Researcher: The target is an acetyltransferase from a marine sediment metagenome, possibly a single domain of it.

Target sequence: MHNDVDGVKQSGHVEIESVGFLPQIGDNVKFCGFNNQKLTLIIGNNVQIEDDVRIVGGGIVTLSDNITLHNHVSILGRGDCFIGTNTWVAQYTSLDCEGGLEIGNDCCIGYNCQIWSHVCRVPYLENMRFHGRAKTVLKDRVWLQGGLITINPGVIIGEDCVIFSQSVVNHNTLPKKVYGGIPAKLIEKFDSPYNE

Starting antibody Fv, heavy (HC) and light (LC) chains each numbered sequentially: VH: QVQLVQSGAEVKKPGSSVKVSCRASGGTLRNYPISWVRQAPGQGLEWMGGILPILGTTHYAQKFQGRVTITADASTSTAYMELSSLRSEDTAVYYCARMRYFISRSSKSLVSAIQYWGQGTLVTVSS VL: AIRMTQSPSSVSASVGDRVTITCRASQSIGGGLAWYQQKPGKAPKLLIYSASILHSGVPSRFSGSGSGTDFTLTISSLQPEDFATYYCQQGFTTPTTFGPGTKVDIK

Co-folded model of the target and the binder:
């Protein structure tokens, strides 16, 4: 909830650091520290943050040079988030950094993806234990093609990988490969388009 | 409480280079930018460039592009500004500065101000 | 680069006077303006940021106003320690740029 006529809401303990060409910020953008925790937002050159983007956290969120966060992207969680240079995050994608999240350079993140770094515990299920927090890593030049892709907590996606639309990635990938499906499997018939 | 302590005054010949240091006390340099601003005798203030150490990102004013190099060493909490091909008009007091950034409600953008300044380093360029 | 101008270039005033300094940007900077005080031989000192927000520890006789291209620093009742040079700074775009300064002298 906000009453800011400038279209950017900043609440809680938010600290912002930058240099160079300052970001362009759209309407209804929110930066917020969760409860009494401090959100530190580090912003590189020529960053674009479109309408309705929300960054709500308690760690260090780093947006490197030439990042675009398209409308309705969210970065949520109390851990750290790093997004590398020239990476593009398409509309409605949710980035969970509760367990830590690192996205490399030159990535293309598709529409309405879910990139997880934690799961909720379910304490009433005896002998079941969901993984709590685990850092998720997308290496350089990863392409989450199209959209509707889920990356499970703790997954490492190797450099130059393509993940097909509507896939669920529940394990690490080899670099320079194409994966798809539920759960995602290597598709040996195709090489990554980044690879020549 | 945060102090920026700069290296001492220097006298240089035209065509040479100078490297001014700026040590931050009471904190780490890694997470916040350091800028350099100069002031020629009897003149106003001129921003030269800055560095964001955690990213290694630098930005230089067009006027100084190609002559200025700004670096940082997180282990010693020290930033450096090196200006090459010195001319007499480069005679100035050189300040390091800690930039702070704010969301401006009226401009819908990130805006800056300088909260902390070093004591200044006089660089005199003469033959 | 956004050019900043200040008016007047100097002013002679007495203790107790109201002093007004203006700053103009060559294009809109919204509220992205700061004011600094500098005494001879010293580094500048931040007075006001975001056009109108008083920096911690700065006396309430200092105030700032304006948005867009036209900004004003006001000292409501000049004190002996206020004789200095005052600079405005736009922090809206990079490179950040400063006004040429306004010297406030004893009449």
């Amino acid at each position: 909830m906000h009453n800011d006529v400038d279209g950017v809401k900043q609440s809680g303990h938010v600290e912002i650091e930058s240099v160079g060409f300052l970001p362009q910020i759209g309407d209804n953008v929110k930066f917020c520290g969760f409860n009494n925790q401090k959100l530190t937002l580090i912003i590189g050159n020529n960053v674009q943050i479109e309408d309705d983007v929300r960054i709500v956290g308690g760690g260090i969120v780093t947006l490197s040079d030439n990042i675009t966060l398209h409308n309705h992207v969210s970065i949520l969680g109390r851990g750290d988030c790093f997004i590398g240079t020239n990476t593009w995050v398409a509309q409605y994608t949710s980035l969970d950094c509760e367990g830590g999240l690192e996205i490399g350079n030159d990535c293309c993140i598709g529409y309405n993806c879910q990139i997880w770094s934690h799961v909720c515990r379910v304490p009433y299920l005896e002998n079941m234990r969901f993984h709590g927090r685990a850092k998720t890593v997308l290496k350089d030049r990863v392409w989450l093609q199209g959209g509707l892709i889920t990356i499970n907590p703790g997954v490492i996606i190797g450099e130059d990988c393509v993940i097909f639309s509507q896939s669920v990635v529940n394990h690490n990938t080899l670099p320079k490969k194409v994966y798809g499906g539920i759960p995602a499997k290597l598709i040996e018939k195709f090489d990554s388009p980044y690879n020549e | 409480q945060v102090q920026l302590v700069q290296s001492g005054a220097e006298v240089k010949k035209p065509g040479s280079s100078v490297k001014v240091s700026c040590r931050a006390s009471g904190g780490t340099l890694r997470n916040y930018p350091i800028s350099w601003v100069r002031q020629a005798p009897g003149q106003g203030l001129e921003w030269m460039g800055g560095i964001l150490p955690i990213l290694g990102t630098t930005h230089y004013a067009q006027k100084f592009q190609g002559r200025v190099t700004i670096t940082a060493d997180a282990s010693t909490s020290t930033a450096y500004m090196e200006l090459s091909s010195l001319r007499s008009e480069d005679t100035a007091v050189y300040y390091c500065a800690r930039m702070r950034y704010f969301i401006s409600r009226s401009s819908k953008s990130l805006v800056s101000a300088i909260q902390y300044w070093g004591q200044g380093t006089l660089v005199t360029v003469s033959s | 680069a956004i050019r900043m101008t200040q008016s007047p270039s100097s002013v002679s005033a007495s203790v107790g006077d109201r002093v007004t300094i203006t700053c103009r940007a060559s294009q809109s900077i919204g509220g992205g303006l700061a004011w600094y005080q500098q005494k001879p031989g010293k580094a500048p000192k931040l007075l006001i940021y975001s056009a109108s927000i008083l920096h911690s520890g700065v006396p309430s006789r200092f105030s700032g106003s304006g948005s867009g291209t036209d900004f004003t620093l006001t000292i409501s009742s000049l004190q002996p320690e206020d004789f200095a040079t005052y600079y405005c700074q736009q922090g809206f775009t990079t490179p950040t740029t400063f006004g040429p300064g306004t010297k406030v002298d004893i009449k």

Modeller: All structures and outcomes here are computed, and none is backed by experiment.

Researcher: The first mutant changes HC leucine 55 to arginine. In CDR-H2, the leucine rests against the target's Ile42, Thr62 and Ser64. How does it fare?

Modeller: It scores below the starting design, which remains the incumbent. No reliable pose emerges, but a long, charged side chain probably suits the greasy surface of Ile42 poorly.

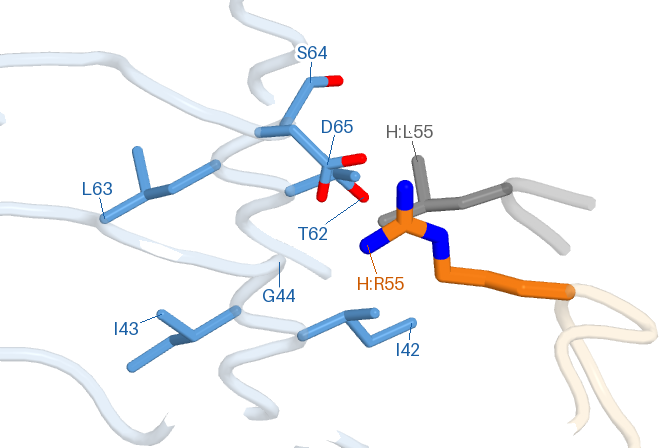
HC leucine 55 to arginine near target Ile42, Thr62 and Ser64, with the old side chain gray, the new orange and target residues blue. These views use one predicted model apiece and draw its polar contacts as dashes; some don't hold up in repeat predictions, and the text doesn't count them.

Researcher: What about HC leucine 55 to tyrosine, with HC serine 106 to arginine? That CDR-H3 serine only grazes target Asp6.

Modeller: The pair scores far below the incumbent, without a trustworthy pose. The ring may be too bulky for the leucine's place, though either edit could be responsible.

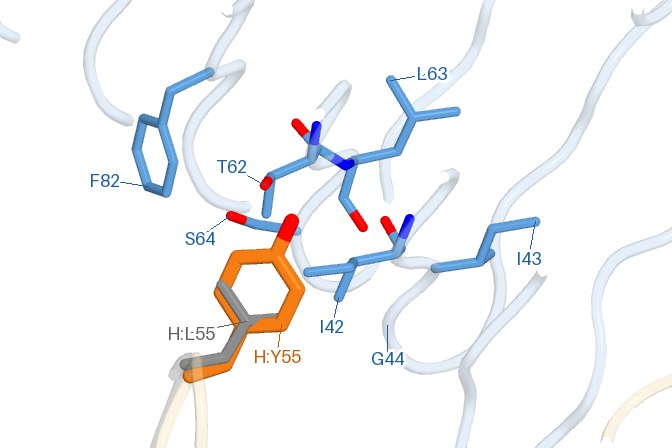
HC leucine 55 to tyrosine, overlaid on the incumbent's pose near target Ile42, Thr62 and Ser64.

Researcher: Also in CDR-H2, take HC leucine 52 to tyrosine and HC threonine 57 to serine. The leucine contacts target Val19 and Ile42, while the threonine brushes Val19, Asn45 and Asp65.

Modeller: This mutant scores far below the incumbent, and its placement is uncertain. I suspect tyrosine crowds a snug hydrophobic contact, but its effect can't be separated from the serine's.

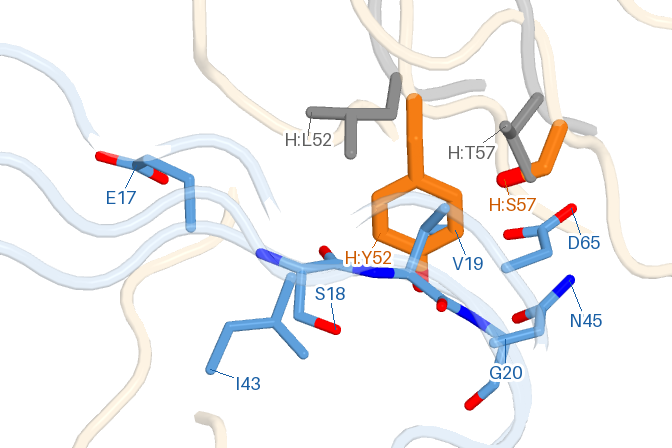
HC leucine 52 to tyrosine and threonine 57 to serine, overlaid on the incumbent's pose near target Val19 and Asn45.

Researcher: Next are HC proline 33 to alanine and LC threonine 94 to tyrosine. The CDR-H1 proline lies against target Glu17 and Ser18. The CDR-L3 threonine touches target Gly20 and hydrogen-bonds to its backbone.

Modeller: Together they score above the incumbent and are carried forward. HC Ala33 has the backbone NH that proline lacks, and makes a backbone hydrogen bond to Glu17. LC Tyr94 gives up the threonine's bond but spreads over target Val19, Gly20 and Leu22. HC Leu52 also gains contact with Glu17, while HC Leu55 loses Thr62 and HC Arg105 loses Asp6. Either edit could explain the gain.

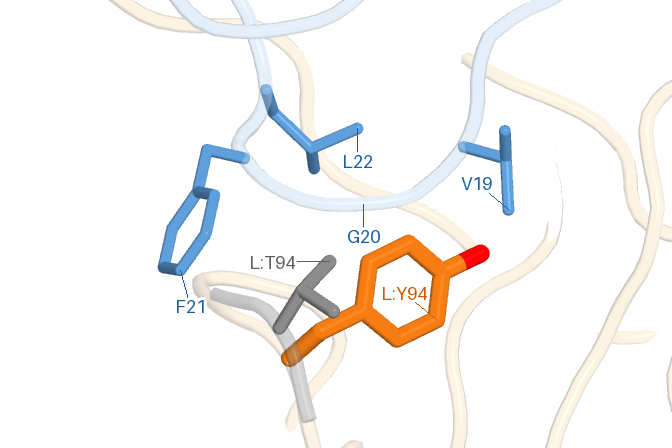
LC threonine 94 to tyrosine beside target Val19, Gly20, Phe21 and Leu22.

Researcher: And HC isoleucine 54 to methionine with HC lysine 108 to phenylalanine? The isoleucine leans on target Ile42. The CDR-H3 lysine pairs backbones with target Ile25 and forms a salt bridge with Asp27.

Modeller: That scores far below the incumbent, with no dependable pose. Phenylalanine cannot form the salt bridge, and flexible methionine may fit Ile42 less neatly. Both are plausible causes.

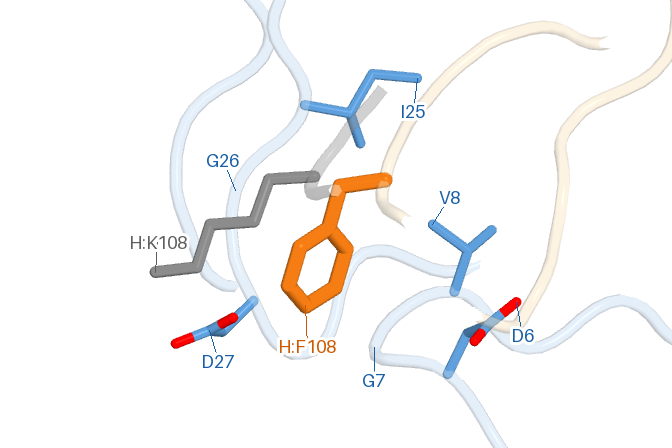
HC lysine 108 to phenylalanine near target Ile25, Gly26 and Asp27.

Researcher: Consider HC tyrosine 32 to phenylalanine and HC leucine 55 to histidine. The tyrosine skims target Glu15 and Glu17, and the leucine sits on Ile42.

Modeller: The mutant scores below the incumbent. Both new residues keep those same partners, so the contacts don't explain it. Still, every mutant replacing HC Leu55 has lost ground, suggesting that an aliphatic side chain fits there.

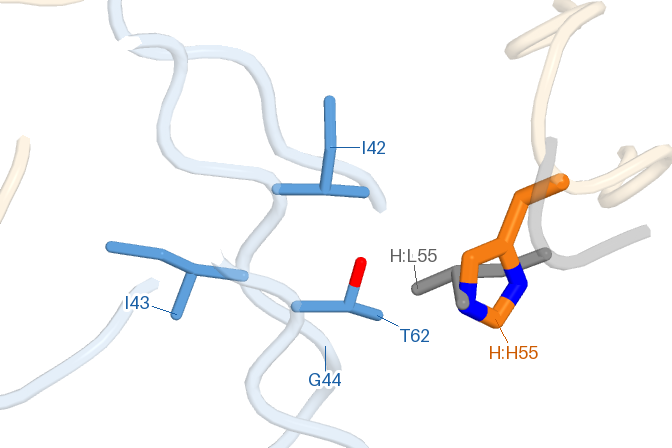
HC leucine 55 to histidine beside target Ile42 and Thr62.

Researcher: What happens with HC asparagine 31 to isoleucine? The asparagine lightly touches target Glu17, Ile42 and Ile60.

Modeller: It scores above the incumbent and takes its place. The contacts stay faint, now including target Thr40, so they explain little. A nonpolar side chain may simply be a better neighbour for the two target isoleucines.

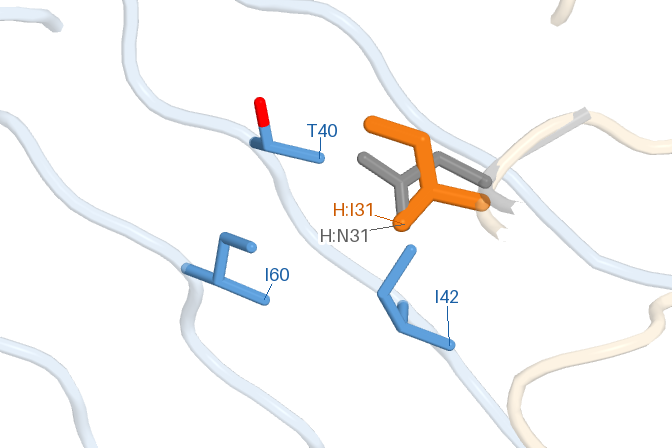
HC asparagine 31 to isoleucine near target Thr40, Ile42 and Ile60.

Researcher: In CDR-H3, take HC phenylalanine 102 to valine and HC isoleucine 103 to tyrosine. The phenylalanine has no consistent partner, and the isoleucine meets target Phe31.

Modeller: Scoring above the incumbent, this pair is kept. HC Val102 just reaches target Val5, while HC Tyr103 covers Val8, Ile25 and Phe31 and hydrogen-bonds to the Gly26 backbone. HC Ser109 gains a bond to the backbone of target Pro23, though HC Leu110 loses Leu22. The loop may settle better overall, but neither edit can claim the credit alone.

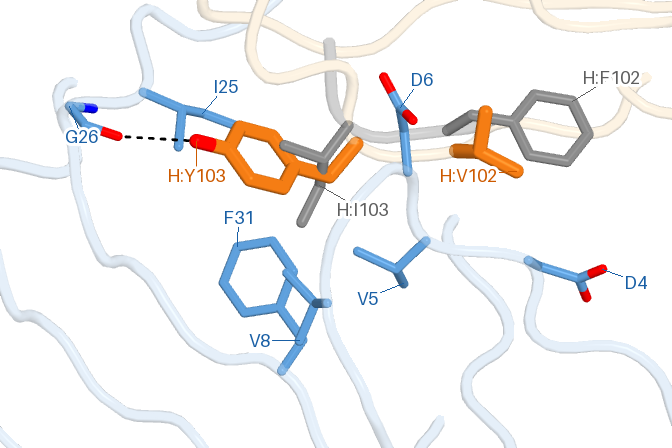
HC phenylalanine 102 to valine and isoleucine 103 to tyrosine among target Val5, Val8, Ile25, Gly26 and Phe31.

Researcher: How about HC alanine 33 to serine? The alanine has that backbone hydrogen bond to target Glu17.

Modeller: Serine scores above alanine, giving a new incumbent. It preserves the bond and adds another to the backbone of target Ser18. A small hydroxyl side chain seems well suited to this exposed stretch of backbone.

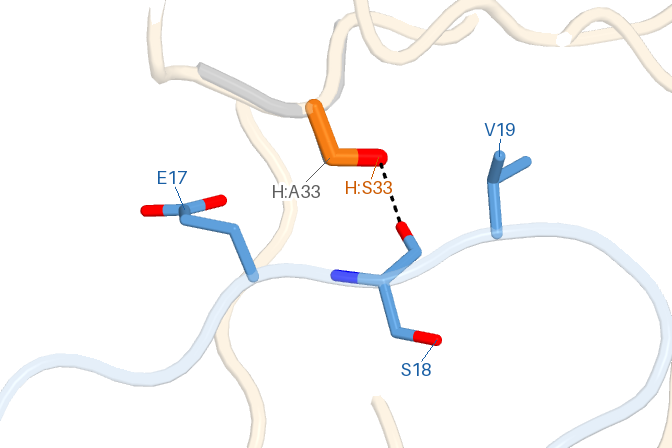
HC alanine 33 to serine beside target Glu17, Ser18 and Val19.

Researcher: Then HC lysine 108 to arginine? In the current model, the lysine's only steady contact is its backbone pairing with target Ile25.

Modeller: They score about level, so lysine stays. Arginine retains the pairing and forms a salt bridge with target Asp27. Lysine makes that bridge in earlier models too, so the two may be doing much the same job.

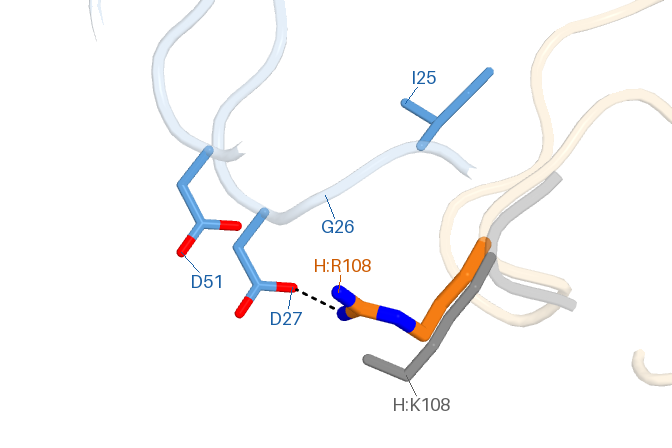
HC lysine 108 to arginine near target Ile25, Gly26 and Asp27.

Researcher: Another mutant combines HC serine 33 to threonine with HC serine 106 to valine. Ser33 bonds to target Glu17 and Ser18, and Ser106 hardly reaches target Asp6.

Modeller: It roughly ties with the incumbent, and neither edit is kept. HC Thr33 holds both bonds, adds another to Glu17 and touches target Val19, while HC Val106 has no stable contact. The additions may be worth little, or the edits may cancel.

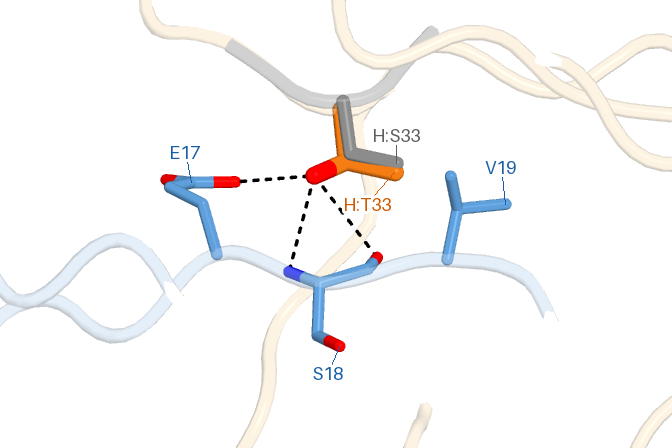
HC serine 33 to threonine beside target Glu17, Ser18 and Val19.

Researcher: What of HC tyrosine 101 to lysine with HC lysine 108 to leucine? The tyrosine lies along target Ile16, Glu17 and Ser18, bonding to the Ser18 backbone. The lysine pairs with the backbone of target Ile25.

Modeller: This one scores far below the incumbent. HC Lys101 keeps Ile16 and Ser18, bond included, but loses Glu17, and HC Leu108 only brushes Ile25, Gly26 and Asp27. HC Ser33 and Ser109 lose their bonds to the target backbone, despite new contacts from HC residues 31 to 33. Losing the ring, the charge at 108, or both may unsettle CDR-H3.

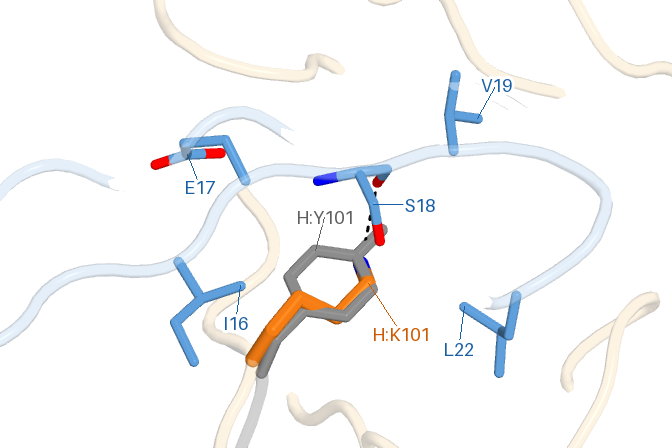
HC tyrosine 101 to lysine beside target Ile16, Glu17 and Ser18.

Researcher: And HC tyrosine 103 to valine? The tyrosine now rests on target Val8 and Ile25, with hydrogen bonds to Gln10 and the Gly26 backbone.

Modeller: The score is about unchanged, and tyrosine remains. Valine drops both bonds yet contacts Val8, Ile25 and Phe31. Hydrophobic contact therefore seems to be the main requirement, and the earlier gain may owe something to HC Val102.

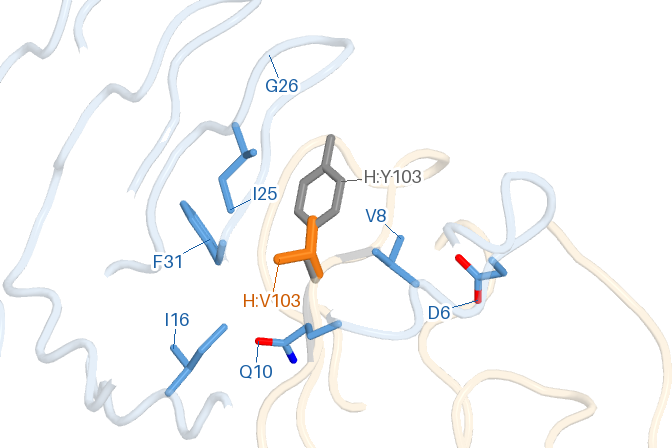
HC tyrosine 103 to valine among target Val8, Gln10, Ile25, Gly26 and Phe31.

Researcher: Take HC isoleucine 31 to phenylalanine with HC serine 109 to arginine. The isoleucine has by now settled against target Ile42, and the serine bonds to the backbone of target Pro23.

Modeller: The mutant scores far below the incumbent. HC Phe31 reaches both Ile42 and Ile60, but HC Arg109 loses the bond and scarcely meets Pro23. HC Arg98 loses its salt bridge to target Glu15. LC Tyr94 trades Val19 and Leu22 for Phe21, and HC His59 gains a bond to target Asn45. Such scattered changes suggest that one or both larger side chains shift the whole binder.

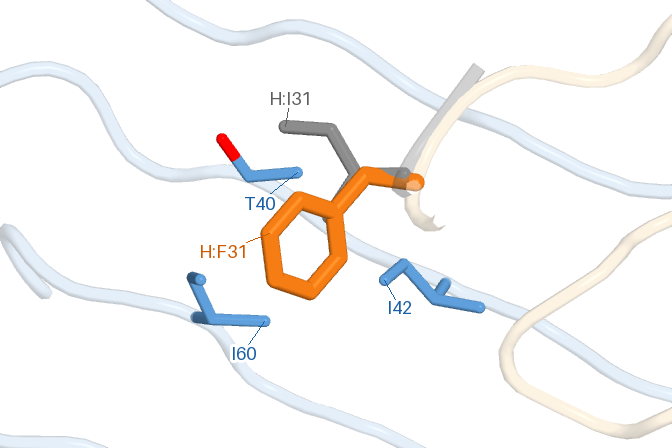
HC isoleucine 31 to phenylalanine near target Thr40, Ile42 and Ile60.

Researcher: Which design is best overall?

Modeller: The incumbent carrying HC Ile31, Ser33, Val102 and Tyr103 with LC Tyr94. It scores far above the start, and its predicted interface is confident.

Its sequence: VH: QVQLVQSGAEVKKPGSSVKVSCRASGGTLRIYSISWVRQAPGQGLEWMGGILPILGTTHYAQKFQGRVTITADASTSTAYMELSSLRSEDTAVYYCARMRYVYSRSSKSLVSAIQYWGQGTLVTVSS VL: AIRMTQSPSSVSASVGDRVTITCRASQSIGGGLAWYQQKPGKAPKLLIYSASILHSGVPSRFSGSGSGTDFTLTISSLQPEDFATYYCQQGFTYPTTFGPGTKVDIK

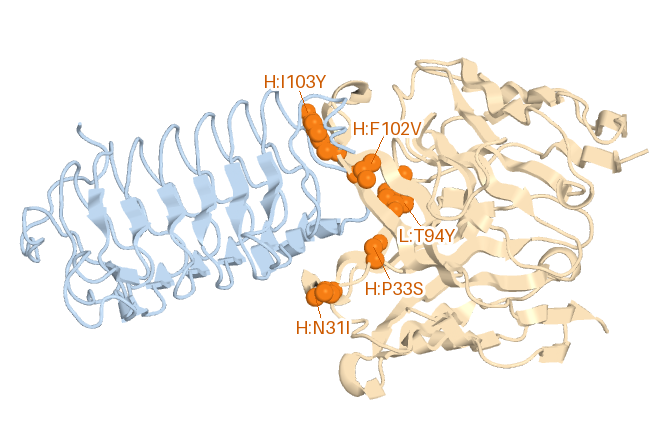
The whole final complex, with the target pale blue, the binder pale orange and side chains that differ from the start as orange spheres.

Researcher: So what does this target want from a binder?

Modeller: The predictions favor aliphatic side chains around target Ile42, supplied by HC Ile31, Leu52, Ile54 and Leu55. Along target Glu15 to Ser18, they favor serine or threonine at HC 33, with HC Tyr101 bonding to the backbone and HC Arg98 pairing with the glutamates. LC Tyr94 covers target Val19, Gly20 and Leu22.

HC 103 needs hydrophobic bulk against target Val8 and Ile25, from either tyrosine or valine. The preferred models also keep lysine or arginine at HC 108 near Asp27, a small Ser109 bonded to Pro23, and Leu110 against Ile16, Pro23 and Ile25.

Avoid arginine at HC 55, and be wary of rings around Ile42, of removing the Tyr101 ring or the charge at 108, and of enlarging 109. Those latter cautions come from paired edits, so the individual culprits remain uncertain.